Designing a minibinder against an HD domain-containing protein

The target is an HD domain-containing protein from the fungal family Mycenaceae, and the sequence used here may represent just one of its domains.

Target sequence: MSLATESHFLATIRTIDPHIDNSVVENMAANLQTRYSEPQRAYHTIEHVSFMLSALKTESTPPRGIIELAIWFHDCVYSPIKGSPWNEHESIHVWEEFVAETKSDEMIKLRAAVTSLIEATIDHAIPSSLPSPLETADVALLLDLDMSILGQPPSDYDRYAQGVRTEYAHYPDEEYRVGRTKVLQTFLARGKIFIGDGKEELETRARMNIQSEINRLKV

The binder is a 68-residue minibinder with two helices.

Starting binder: MLTPRQRLRKRYRRAFEEAYRRLMKAAEEEAARSGSSDALRSASFAFALLRARILQRYYRELRELDRR

Predicted structure:
Amino acid sequence: MSLATESHFLATIRTIDPHIDNSVVENMAANLQTRYSEPQRAYHTIEHVSFMLSALKTESTPPRGIIELAIWFHDCVYSPIKGSPWNEHESIHVWEEFVAETKSDEMIKLRAAVTSLIEATIDHAIPSSLPSPLETADVALLLDLDMSILGQPPSDYDRYAQGVRTEYAHYPDEEYRVGRTKVLQTFLARGKIFIGDGKEELETRARMNIQSEINRLKV
Amino acid sequence: MLTPRQRLRKRYRRAFEEAYRRLMKAAEEEAARSGSSDALRSASFAFALLRARILQRYYRELRELDRR
Repeated sequence: MSLATESHFLATIRTIDPHIDNSVVENMAANLQTRYSEPQRAYHTIEHVSFMLSALKTESTPPRGIIELAIWFHDCVYSPIKGSPWNEHESIHVWEEFVAETKSDEMIKLRAAVTSLIEATIDHAIPSSLPSPLETADVALLLDLDMSILGQPPSDYDRYAQGVRTEYAHYPDEEYRVGRTKVLQTFLARGKIFIGDGKEELETRARMNIQSEINRLKV
Repeated sequence: MLTPRQRLRKRYRRAFEEAYRRLMKAAEEEAARSGSSDALRSASFAFALLRARILQRYYRELRELDRR
């Protein structure tokens, strides 16, 4: 069962502040569904949000609202042509405009924490400062959830890799192979792909999957 | 006072953010002048390669710092 539903988003917001105007929250819930259904998306769809929300629920009981919000908003603007960091900065803009529209002091208290979480996805690194109530463990968890597809079984990885190819259809095959190889080499250049504890098997599988794709890209 | 890890991240983050801004601004200006999106596509590819190089260097230096 997918957790990436309008009702789940509404429940998250209502837990933070039940007094926010219903139309504001319902409009954003519908807007997020529309954004994650956009035709340029093949991997970065509502299914990506659902995967991360489900994994969060397994990793954290109860899940922290700032992490759930970061999952919902972190890819809500997605242009393969504009790319990172533009995507993340525009996604932050959508998040911060929503906070302003709520007119909620409780949402304002969380604004900077969620912004920092989204910003961390630009380079998958822990920020220099952590605005309250954000903790290092929150950032590590979000970043590891975002990267966890890399460590999935080869068939799941291959579907992800094909999804990325589809999103980058505007590149001819040779340019895609060069660019994609560089991105994958960036993941391998990290001392650890996954930041959290107990991720050794996921780390090993991710490095194997990445290397396998790099080998396939060498035509 | 920032730690060595924090200073390293700040330096590399600023470098690729600035490079993106300059490259994409130039491409947007050319696209407006020419009426073609070719400049945006070319700039996007060039920046993808640049970003990867910058991040690879950042992660390499971060690994060296962590060994100490």

The site combines loops and helices. The binder's first helix lies along the target's Lys82 to His89 and Glu119 to Ser128. Its second reaches these stretches too, and runs from the target's His170 to Gly191. All complexes here are computer models, and every binding outcome is a prediction from them, not a measurement. Each round alters the best design so far, called the template.

Round 1. With T3S, Y20H and A48L, the binder is predicted to bind better than the starting design. Ala48 has no lasting contact, whereas Leu48 reaches the target's Gly179 and Val183, plausibly filling space beside a nonpolar patch. His20 keeps tyrosine's hydrogen bond to the target's Lys82 backbone and its contact with Pro85, but packs less widely. Position 3 stays clear of the target. Leu48 is the likeliest contributor, though it is not tested alone, and all three changes enter the template.

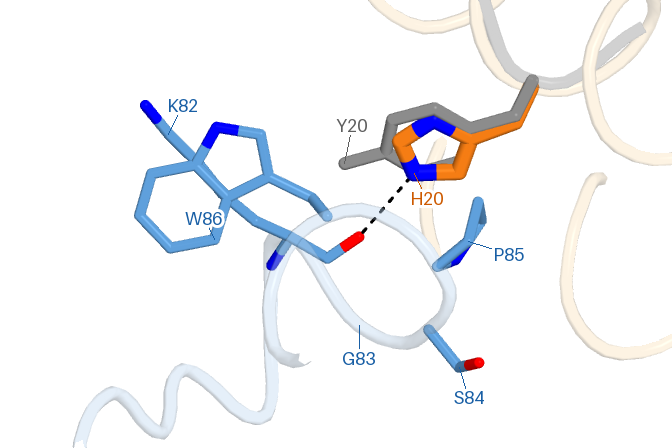
Y20H beside the target's Lys82, Pro85 and Trp86, with the old side chain gray, the new one orange and target residues blue. The close-ups each come from a single predicted structure, whose polar contacts are dashed; the text counts only contacts that most of the models share.

Round 2. The combination Q6E, F16Y and E17S underperforms in silico. Glu6 preserves glutamine's contacts with the target's Ser128, while Tyr16 keeps Ile122 but loses Pro85. Ser17 seems too short to replace glutamate, which packs against the target's Pro85 and His89 and hydrogen-bonds to the latter. The binder's Arg13 also loses its salt bridge to Asp123. The template stands.

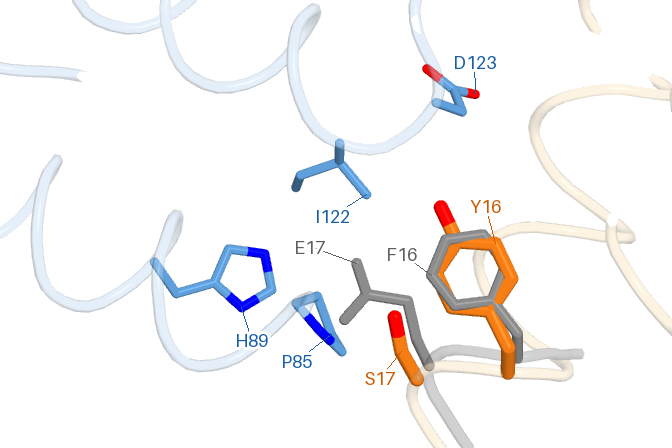
F16Y and E17S near the target's Pro85, His89 and Ile122.

Round 3. After F16I, E17Q and L55A, predicted affinity falls sharply. Ile16 only grazes the target's Pro85, where phenylalanine rests against both Pro85 and Ile122. Gln17 loses the hydrogen bond to His89, although Ala55 still meets Thr186 as leucine does. Removing a broad ring and a negative charge together may loosen the first helix, and none of the changes is kept.

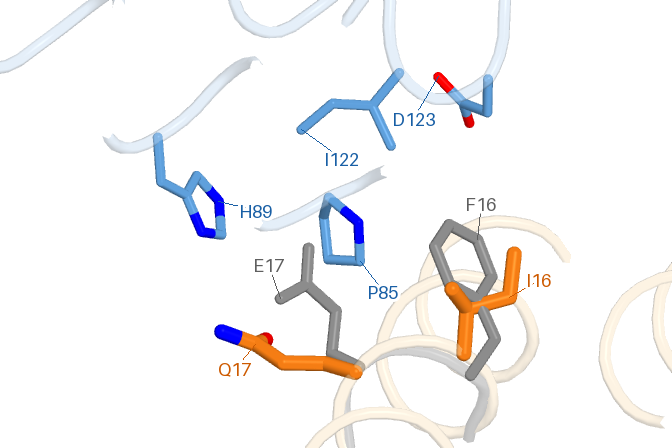
F16I and E17Q near the target's Pro85, His89 and Ile122.

Round 4. The pair L2S and F45Y is strongly disfavored by the calculation, which cannot place the binder reliably. In the template, Leu2 only brushes the target's Ser128, but Phe45 nestles against Tyr171, Glu175 and Val178. An added hydroxyl could crowd that spot or be buried without a partner, though L2S cannot be ruled out. Both changes are dropped.

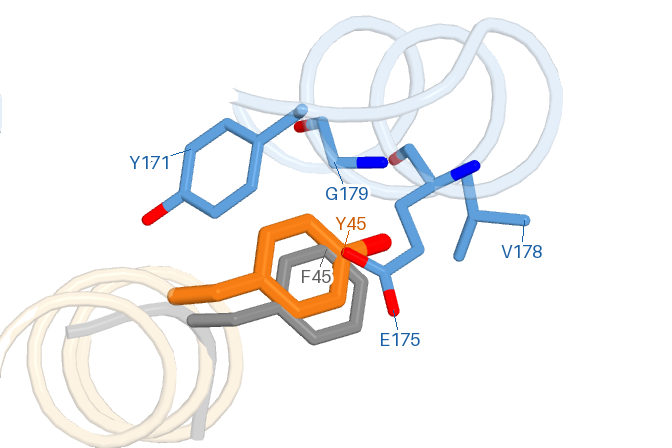
F45Y overlaid on the template's pose, near the target's Tyr171, Glu175 and Val178.

Round 5. A variant carrying H20Q and K25E is predicted to bind much worse. Gln20 retains histidine's contacts with the target's Lys82 and Pro85 and adds a hydrogen bond to the Ser84 backbone. Neither residue at position 25 engages the target. The contacts do not explain the loss, and the template is unchanged.

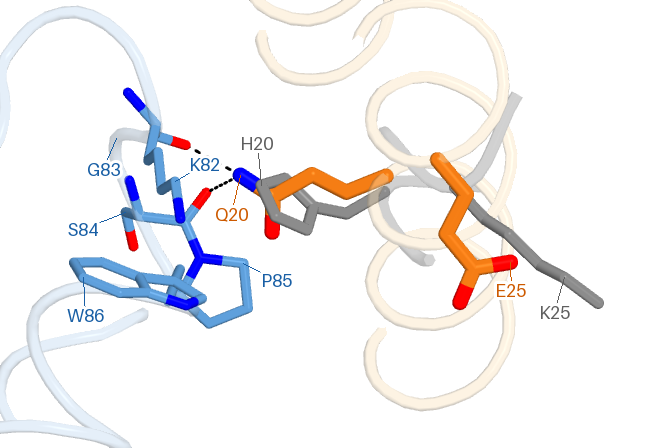
H20Q and K25E, with the target's Lys82 through Trp86.

Round 6. Together, F16Y and F47N outperform the template in silico. Tyr16 holds on to the target's Ile122 but not Pro85. Asn47 trades phenylalanine's packing on Pro85 for a hydrogen bond to the Ser84 backbone. Nearby, the binder's Ser44 gains a hydrogen bond to the Pro80 backbone, and its Arg51 gains one to Ser84. A smaller polar residue may let the second helix settle against this loop's exposed backbone. Both changes are carried forward.

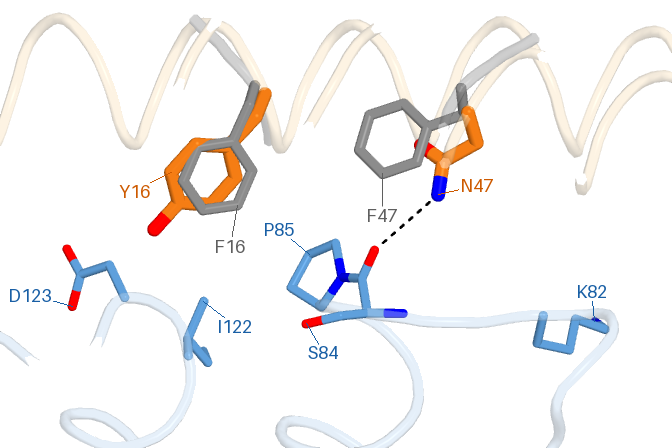
F16Y and F47N near the target's Ser84, Pro85 and Ile122.

Round 7. With L48G, L55F and R60N, predicted affinity drops steeply, and no dependable binding arrangement emerges. Glycine removes the side chain that meets the target's Gly179 and Val183, and it tends to destabilize helices. Phenylalanine adds bulk where Leu55 lightly touches Asp123 and Thr186, while Arg60 has no steady contact to lose. Either of the first two changes could be responsible, and all three are discarded.

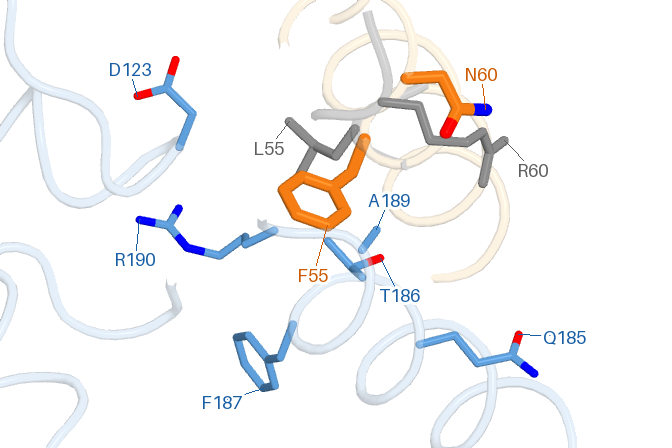
L55F and R60N overlaid on the template's pose, with the target's Asp123, Thr186 and Arg190.

Round 8. The changes Q6E and Q56I are favored by the calculation. Glu6 still rests on the target's Ser128 but lacks glutamine's hydrogen bond to its backbone. Ile56 likewise gives up a bond to the Lys182 backbone while keeping contact with Gln185, Thr186 and Ala189. A nonpolar side chain may suit this helical surface, though the contacts alone do not account for the gain. Both join the template. With Q6E and F16Y now each part of an improvement, E17S becomes the main suspect in round 2.

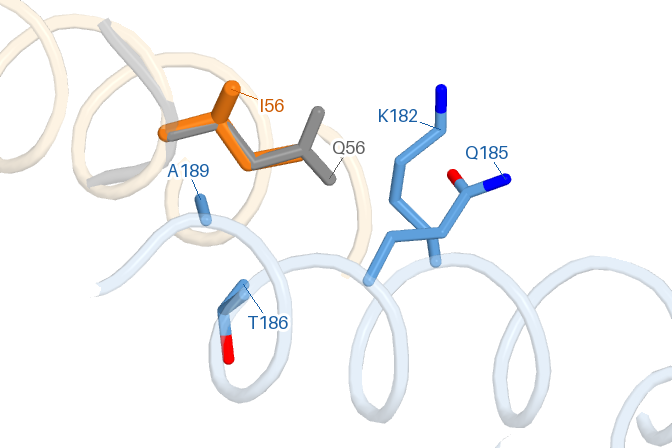
Q56I beside the target's Lys182, Gln185, Thr186 and Ala189.

Round 9. Combining R53E with Y58Q gives a design that underperforms badly in silico and has no convincing placement on the target. In the template, Arg53 makes no lasting contact and Tyr58 merely skims the target's Ala125. So little direct contact cannot explain the result, which might instead reflect the binder's own fold. Neither change is adopted.

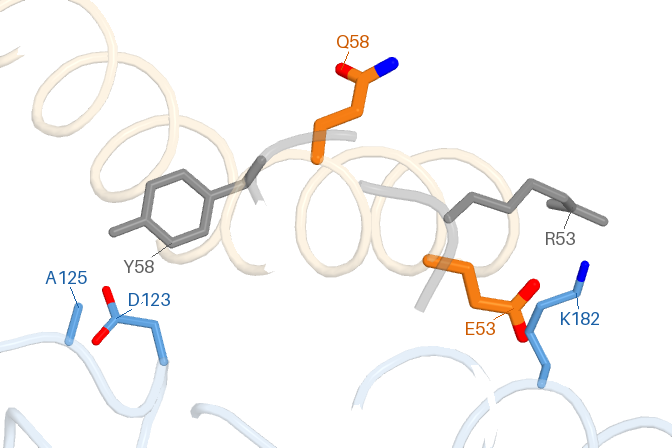
Y58Q and R53E overlaid on the template's pose, with the target's Asp123, Ala125 and Lys182.

Round 10. The binder with R13L and R53E is predicted to bind worse. Arg13 forms salt bridges with the target's Glu119 and Asp123 and hydrogen-bonds to the Glu119 backbone. Leu13 packs against Ile122 and Asp123 but cannot pair with those charges, a likely cost. Glu53 makes no steady contact, and since this variant still docks, R53E alone seems insufficient to explain round 9. The template stays.

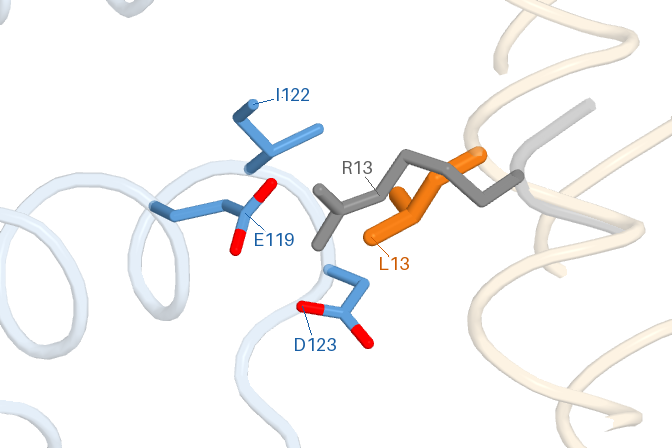
R13L beside the target's Glu119, Ile122 and Asp123.

Round 11. When R13L is paired with R51K, predicted affinity falls. Leu13 again forfeits both salt bridges, now touching only the target's Asp123. Lys51 keeps arginine's packing on Ser84 and hydrogen-bonds to it, but loses the bond to the Ile122 backbone. Two setbacks sharing R13L suggest that this acidic patch prefers a positive partner, so the template is retained.

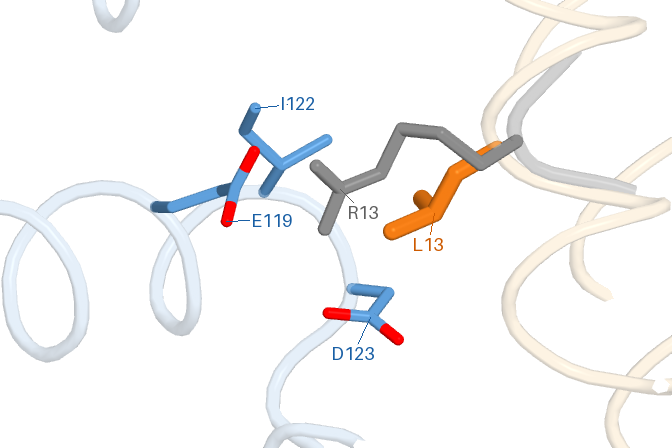
R13L with the target's Glu119, Ile122 and Asp123.

Round 12. The set I54L, Y58Q and R63E is heavily disfavored by the calculation, leaving the binder's position uncertain. The template's Ile54 has no steady target contact, but its Arg63 hydrogen-bonds to the target's Ala189 backbone and lies against Gly191. Glutamate cannot donate that bond. Y58Q also recurs from round 9, hinting that Tyr58 matters more than its light touch on Ala125 suggests. All three changes are set aside.

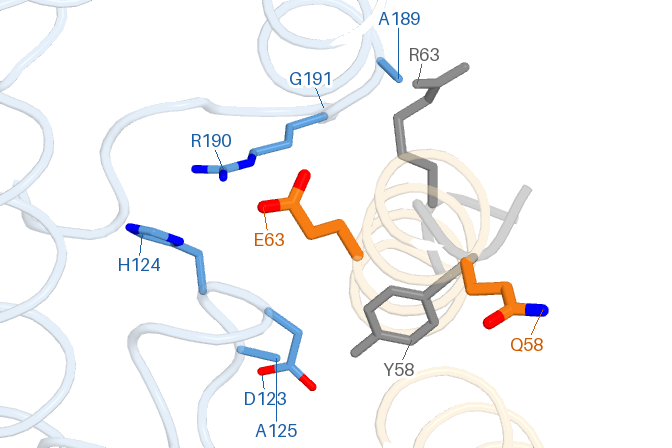
R63E and Y58Q overlaid on the template's pose, near the target's Ala125, Ala189 and Gly191.

Round 13. A design with M1G, R51K and L62M underperforms in silico. Positions 1 and 62 make no steady contact before or after. As in round 11, Lys51 bonds to the target's Ser84 and lets go of the Ile122 backbone. Arginine's longer, forked side chain probably spans these two parts of the site better. The template carries on unchanged.

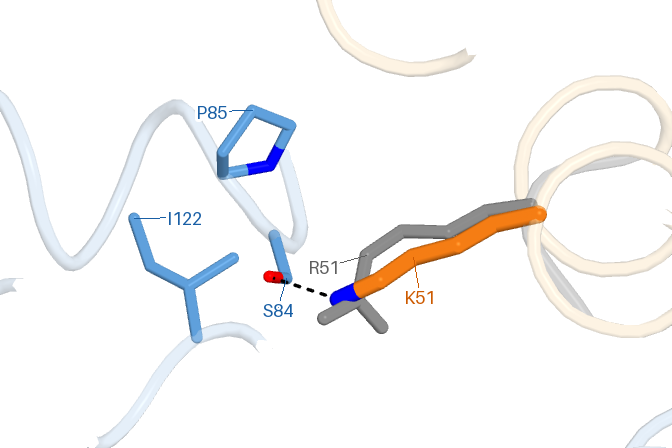
R51K near the target's Ser84, Pro85 and Ile122.

Round 14. With M24F and I56M, predicted affinity is about the same. Phe24 packs against the target's Ile81 and Lys82, which methionine only brushes, and Met56 covers the same three residues as isoleucine. The binder's Ser44 gains a hydrogen bond to His170 but loses one to Pro80, and its Phe45 loses one to Tyr171. Gains and losses may cancel, and the template is kept.

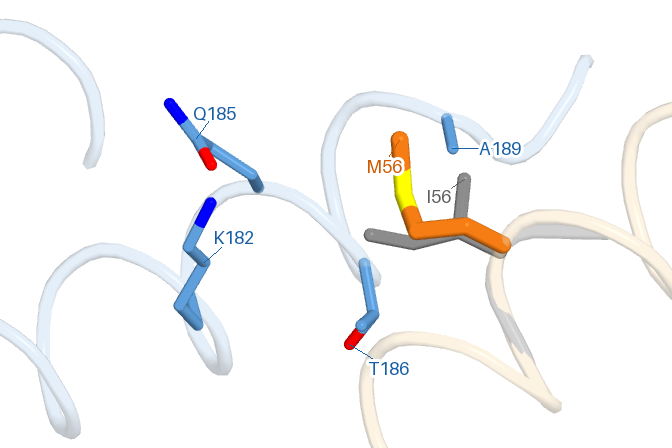
I56M beside the target's Gln185, Thr186 and Ala189.

Round 15. The changes E6L and L40F are disfavored by the calculation. Leu6 meets the target's Ser128 as glutamate does, and Phe40, like leucine, scarcely reaches Ile81. Elsewhere, the binder's Glu28 loses its salt bridge to Lys82. Added nonpolar bulk brings no new partners at either position, though the cause of the decline is unclear. Neither change is kept.

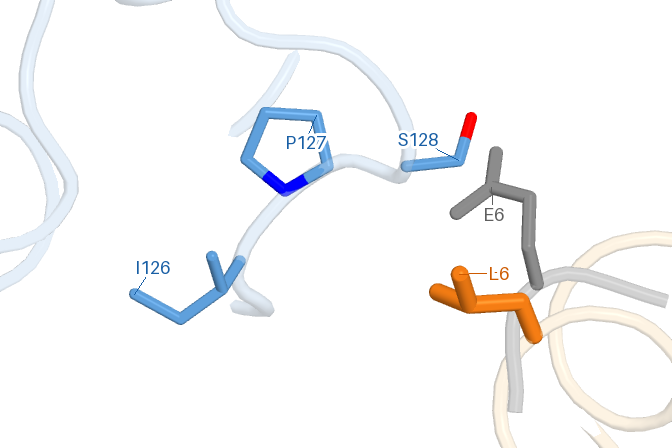
E6L near the target's Ile126, Pro127 and Ser128.

The best design overall comes from round 8 and carries T3S, Q6E, F16Y, Y20H, F47N, A48L and Q56I. Its interface is modeled with confidence, and it is predicted to bind far better than the starting design.

Final binder: MLSPRERLRKRYRRAYEEAHRRLMKAAEEEAARSGSSDALRSASFANLLLRARILIRYYRELRELDRR

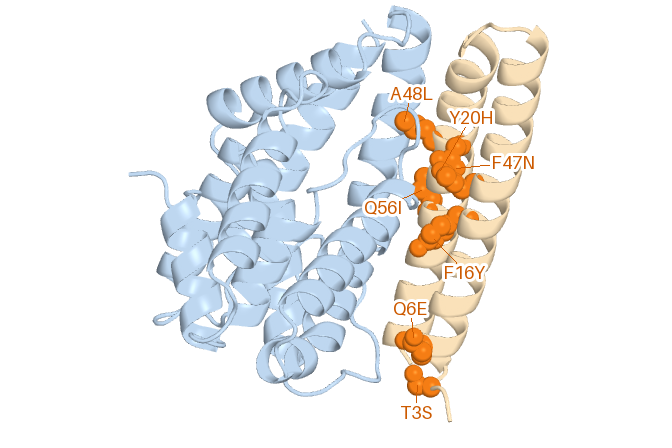
The final complex, with the target pale blue, the binder pale orange and side chains that differ from the start as orange spheres.

The predictions favor a binder that matches each part of this site with different chemistry, although changes made in groups leave individual contributions uncertain. On the binder's first helix, they favor arginines at 9 and 13 against the target's acidic patch of Glu119 and Asp123, and glutamates at 17 and 28 for His89 and Lys82. Rings at binder positions 16 and 20 sit against the target's Pro85, with Tyr16 also reaching Ile122.

On the second helix, the predictions favor hydrogen-bonding side chains facing the target's loop from Pro80 to Ser84: small ones at binder positions 44 and 47, and an arginine at 51 that also reaches Ile122. Nonpolar side chains suit the target's surface from Tyr171 to Ala189, with phenylalanine at 45, leucine at 48, and isoleucine or perhaps methionine at 56. The binder's Tyr59 and Arg63 hold the far end near the target's Ala189 to Gly191.

The calculations argue against removing the charge at binder positions 13 or 17, shortening Arg51 to lysine, or replacing Tyr58 with glutamine. More tentatively, they disfavor a hydroxyl on Phe45, glycine at 48, loss of the ring at 16 or 20, and a negative charge at 63.